# Mutating an antibody Fv against a putative pre-16S rRNA nuclease

The target was a putative pre-16S rRNA nuclease from the Parcubacteria group.

Target sequence: MRLLGIDYGTKKIGLAFGDTDVGVAVPLDVVPNAGDKTIEIFAKKVKSEDIDAIVVGVPLATGGHHGPEQLQRTRAFIQKLQQATAIPVVEEDESYTTAESIRLQREEGSQAEEDALAAMLIVQAYMGRMTP

Starting Fv, numbered sequentially along each chain: VH: EVQLQESGPSLVKPSQTLSLTCSVTGDSSGFYFWSWIRKFPGNKLEYMGYIFSFGITLYHPSLKSRISITRDTSKNQYYLQLNSVTTEDTATYYCASPTGDVWGAGTTVTVSS VL: DIVLTQSPATLSVTPGDSVSLSCRASQSVLFDLHWYQQKSHESPRLLIKYYDTRESGIPSRFSGSGSGTDFTLSINSVETEDFGMYFCQQNLIFPFTFGGGTKLEIK

All structures and binding effects described here were predicted by computation, and none was measured in a laboratory.

## Heavy-chain Y32R

The heavy-chain mutation Y32R, in CDR-H1, was expected to hurt greatly. Tyr32 had rested against the target's strand residues Val26 and Pro27, whereas the arginine variant could not be placed reliably. A charged side chain may have suited that nonpolar patch less well in this design, but no new contacts were available to explain the loss.

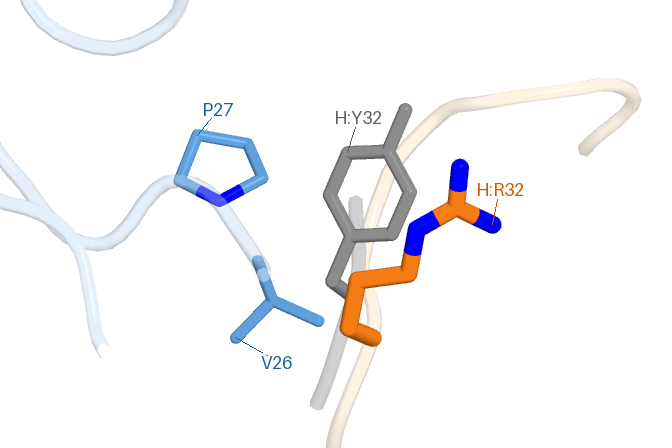
Heavy-chain Y32R, with the old side chain in gray, the new one in orange, and target Val26 and Pro27 in blue. Here and below, any dashes link polar atoms that lie close in one sampled model; only those that persist from model to model count as bonds in the text.

## Light-chain Y50N

In CDR-L2, light-chain Y50N was expected to hurt severely. Tyr50 had hydrogen-bonded to target Asp29 while packing against Val31 and Pro32 on the same strand. The variant gave no dependable binding geometry. Asparagine can also donate a hydrogen bond, but it probably lacked the reach and surface to do both jobs.

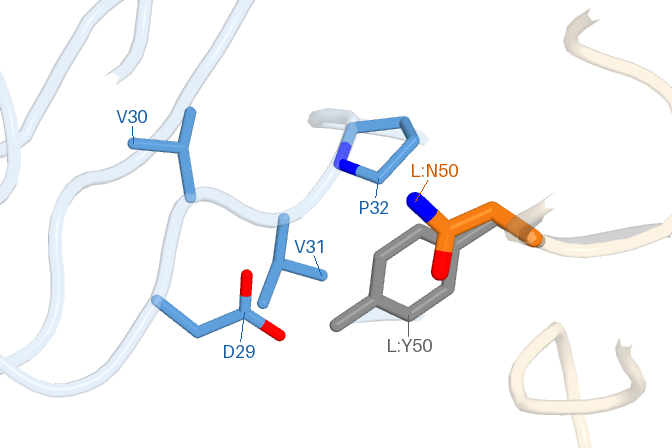
Light-chain Y50N, overlaid on the earlier design's pose, beside target Asp29, Val30, Val31 and Pro32.

## Light-chain L92F

Light-chain L92F, in CDR-L3, was expected to do substantial harm. Leu92 had lain against the target's helical residues Ile41 and Lys44, and with phenylalanine the modelled complex became uncertain. Both side chains are hydrophobic, which suggested a problem of shape: the larger, rigid ring may not have fitted.

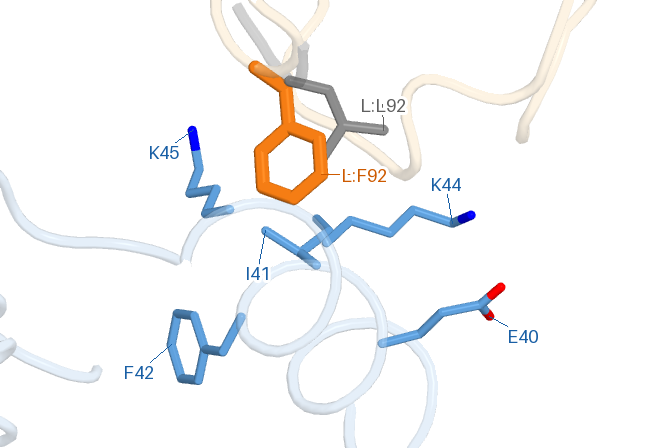
Light-chain L92F, superimposed on the earlier design's pose, with target Glu40, Ile41, Phe42, Lys44 and Lys45.

## Heavy-chain Y32W

Little change was expected from heavy-chain Y32W, and the starting design remained the incumbent. Tryptophan kept tyrosine's packing on target Val26 and Pro27, reached Leu28, and hydrogen-bonded to the backbone of Pro27. The larger ring was apparently tolerated, but its additional contacts brought no clear advantage.

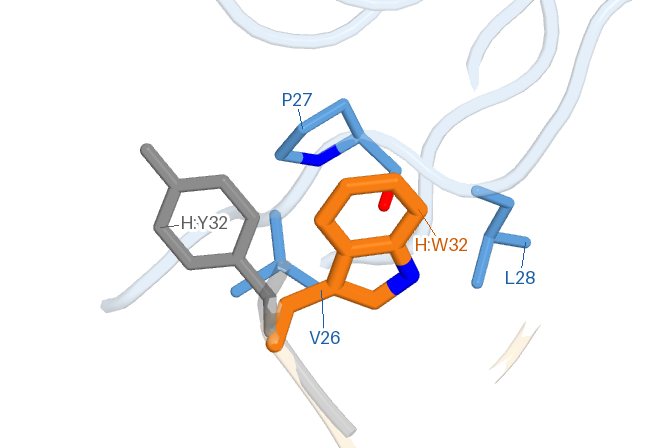
Heavy-chain Y32W beside target Val26, Pro27 and Leu28.

## Heavy-chain Y32V

At the same position, heavy-chain Y32V was expected to hurt. Valine still touched target Val26 and Pro27, so a change of partners could not explain the result. Its short side chain may have covered less of them than either aromatic ring had.

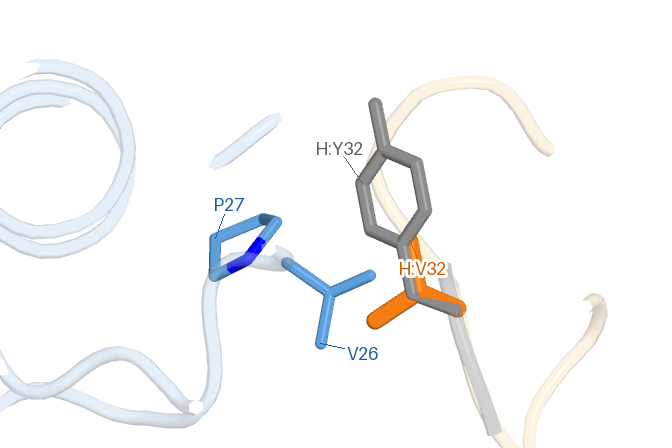
Heavy-chain Y32V with target Val26 and Pro27.

## Light-chain Y50L

Light-chain Y50L was expected to hurt badly, and the variant had no trustworthy placement on the target. Leucine offered nonpolar surface for target Val31 and Pro32, but no hydrogen-bonding group for Asp29. Together with the asparagine result, this suggested that the site favored tyrosine's combination of a ring and a polar tip.

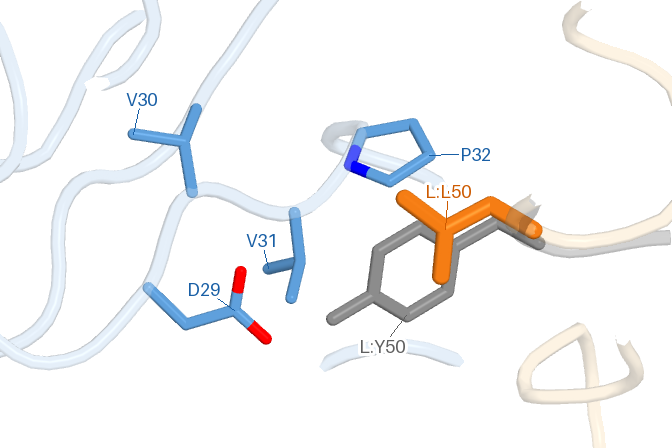
Light-chain Y50L near target Asp29, Val30, Val31 and Pro32.

## Heavy-chain F54K

The CDR-H2 mutation heavy-chain F54K was expected to hurt. Phe54 had covered the target's strand residues Phe17, Val24 and Val26, of which lysine retained only Val24. Heavy-chain Ile56 gained a contact with target Val22, but this did not compensate. A slender, charged side chain was probably a poor cover for this hydrophobic patch.

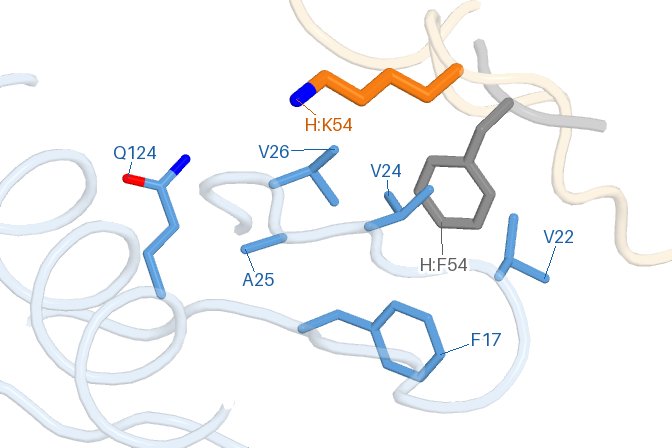
Heavy-chain F54K among target Phe17, Val22, Val24, Ala25, Val26 and Gln124.

## Heavy-chain Y50F

Heavy-chain Y50F, also in CDR-H2, was expected to hurt greatly. This tyrosine had hydrogen-bonded to target Glu49, and the variant's orientation on the target was unresolved. Because phenylalanine lacks only the hydroxyl, the result pointed to that hydrogen bond as an important anchor.

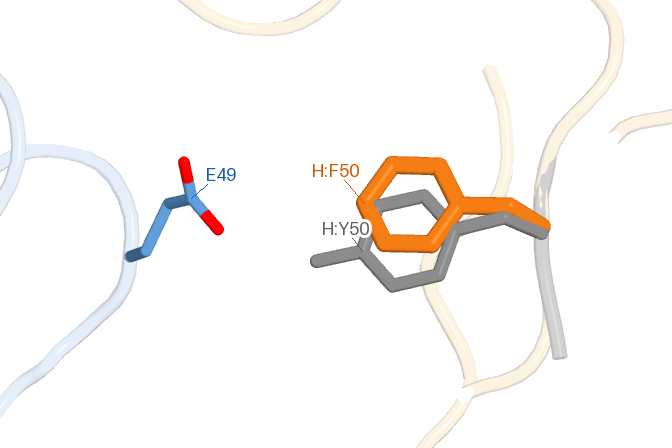
Heavy-chain Y50F, overlaid on the earlier design's pose, with target Glu49.

## Light-chain L30I

Light-chain L30I, in CDR-L1, was expected to help, and this variant became the incumbent. Leu30 had packed against target Glu40, Ile41 and Lys44. Isoleucine kept these partners and added Lys37. It has leucine's size but branches nearer the backbone, a shape that may have followed the helix surface more closely.

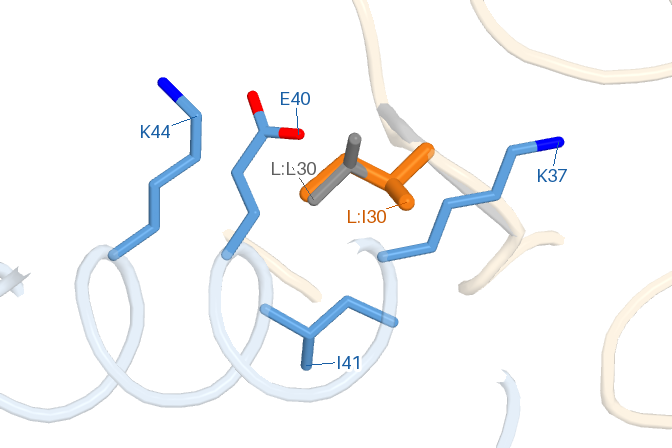
Light-chain L30I alongside target Lys37, Glu40, Ile41 and Lys44.

## Light-chain F31M

Made on the new incumbent, light-chain F31M was expected to hurt severely. In CDR-L1, Phe31 had spanned the target's strand (Val31, Pro32), loop (Ala34) and helix (Lys37, Thr38, Ile41). Methionine held only Pro32, Ala34 and Ile41, and light-chain Tyr50 also lost its packing against target Asp29. The broad ring seemed to fill this junction in a way that a flexible chain could not.

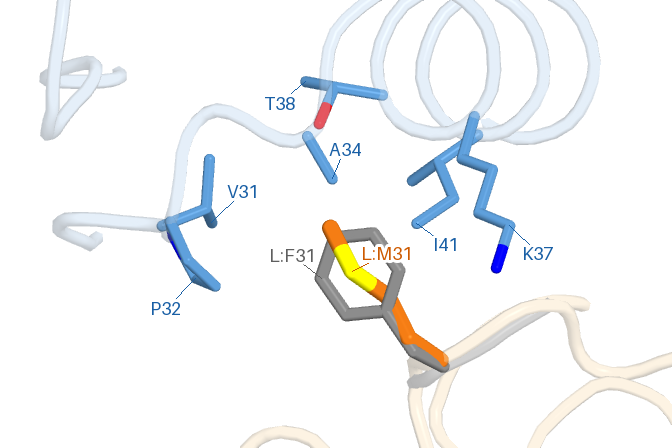
Light-chain F31M with target Val31, Pro32, Ala34, Lys37, Thr38 and Ile41.

## Heavy-chain Y32W with light-chain L30I in place

On this background, heavy-chain Y32W was expected neither to help nor to hurt appreciably, and it was not retained. Tryptophan lay against target Val26 and Pro27, as tyrosine had. Elsewhere, heavy-chain Asp27 gained a hydrogen bond to target Gln111, without evident benefit.

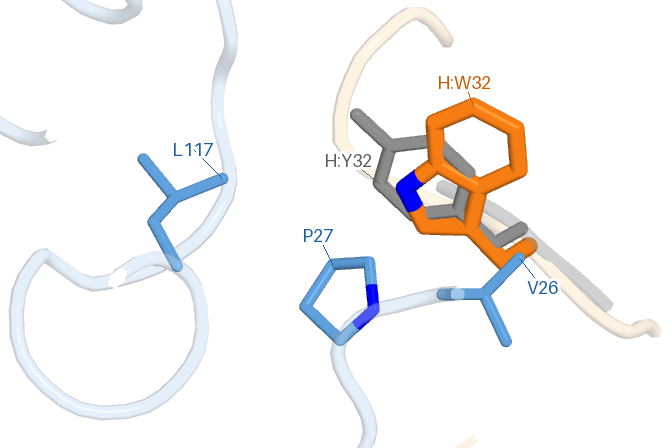
Heavy-chain Y32W near target Val26, Pro27 and Leu117.

## Heavy-chain F52A

Trimming a CDR-H2 side chain through heavy-chain F52A was expected to hurt. Phe52 had pressed against target Phe17, Val26 and Leu28, while alanine made no lasting contact. Heavy-chain Phe33 picked up target Val26, and heavy-chain Ile56 picked up target Phe17. These neighbors may have partly covered the vacated surface, but they did not replace the ring.

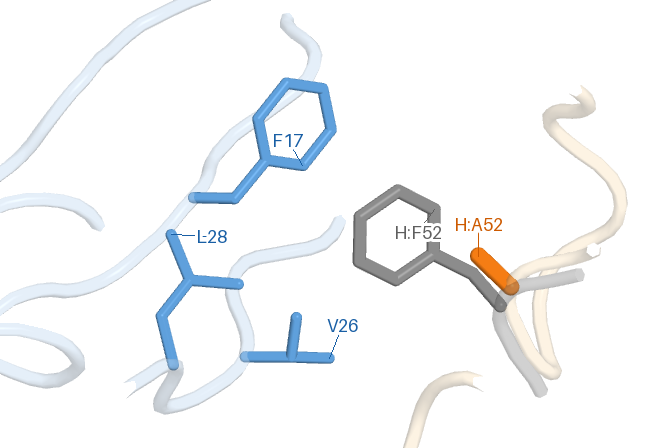
Heavy-chain F52A beside target Phe17, Val26 and Leu28.

## Heavy-chain L58K

Heavy-chain L58K, in CDR-H2, was expected to help, and it joined light-chain L30I in the incumbent. Leu58 had only grazed target Glu49. Lysine formed a salt bridge with that residue and a hydrogen bond to the backbone of target Ser48. Its long, positively charged side chain plausibly suited this acidic end of the helix better than a nonpolar one.

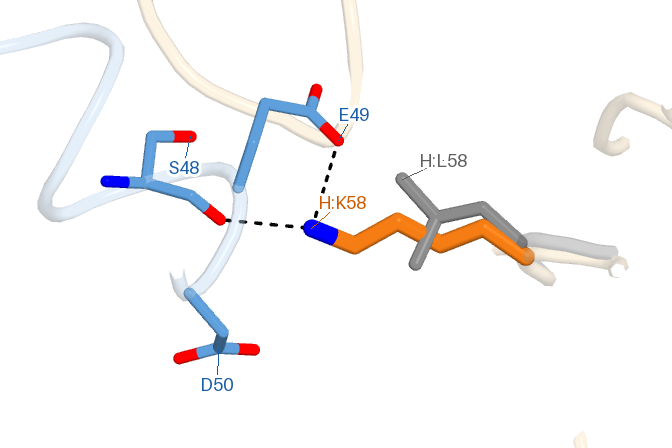
Heavy-chain L58K with target Ser48, Glu49 and Asp50.

## Heavy-chain Y32R with light-chain L30I/heavy-chain L58K in place

Added to this incumbent, heavy-chain Y32R was expected to make little difference, so tyrosine stayed. Arginine exchanged the packing on target Val26 and Pro27 for a salt bridge with target Glu113. Heavy-chain Phe31 also gained packing on target Met120, as did heavy-chain Thr99 on target Asp29.

The same mutation had been expected to hurt the starting design greatly. Perhaps the retained mutations steadied the complex enough for arginine to find another partner, although neither was tested alone with it.

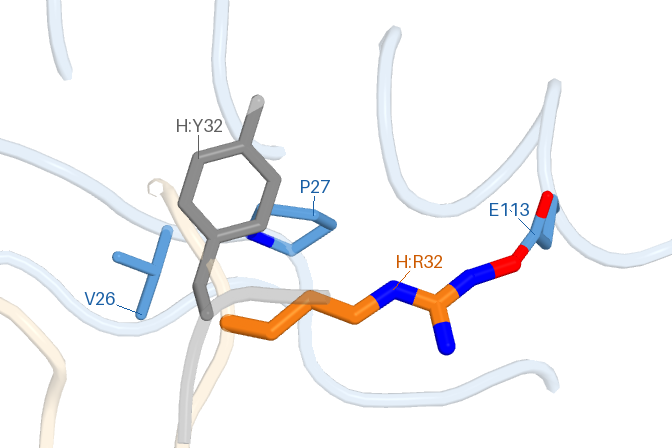
Heavy-chain Y32R with target Val26, Pro27 and Glu113.

## The final design: light-chain L30I/heavy-chain L58K

The best design carried light-chain L30I/heavy-chain L58K. Together, the mutations were expected to help greatly relative to the start, and the interface was modelled with confidence.

Final Fv: VH: EVQLQESGPSLVKPSQTLSLTCSVTGDSSGFYFWSWIRKFPGNKLEYMGYIFSFGITKYHPSLKSRISITRDTSKNQYYLQLNSVTTEDTATYYCASPTGDVWGAGTTVTVSS VL: DIVLTQSPATLSVTPGDSVSLSCRASQSVIFDLHWYQQKSHESPRLLIKYYDTRESGIPSRFSGSGSGTDFTLSINSVETEDFGMYFCQQNLIFPFTFGGGTKLEIK

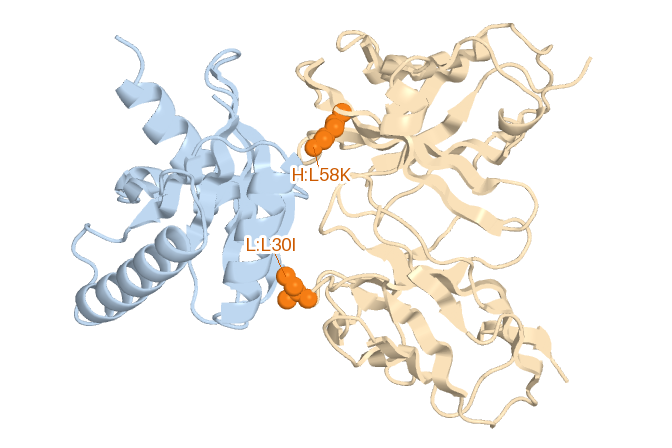
The whole final complex, with the target in pale blue, the binder in pale orange, and the side chains changed by light-chain L30I/heavy-chain L58K as orange spheres.

## What the predictions favored

On the target's hydrophobic strands, the predictions favored aromatic rings at heavy-chain Phe52 and Phe54. Heavy-chain position 32 accepted tyrosine or tryptophan, but arginine only in the final background. Light-chain Phe31 suited the junction of strand and helix, while aliphatic light-chain Ile30 and Leu92 suited the helix around target Ile41.

The target's acidic residues called for hydrogen-bond donors: light-chain Tyr50 for Asp29, and heavy-chain Tyr50 with positively charged Lys58 for Glu49. The salt bridge from light-chain Asp32 to target Lys45 and the packing of heavy-chain Phe33 on target Leu28 persisted, though neither was tested.

The predictions argued against replacing interface rings with smaller side chains, stripping the hydroxyl from heavy-chain Tyr50, placing lysine at heavy-chain position 54, or putting phenylalanine at light-chain position 92. They favored keeping the aromatic contacts while refining shape and charge along the target's helix.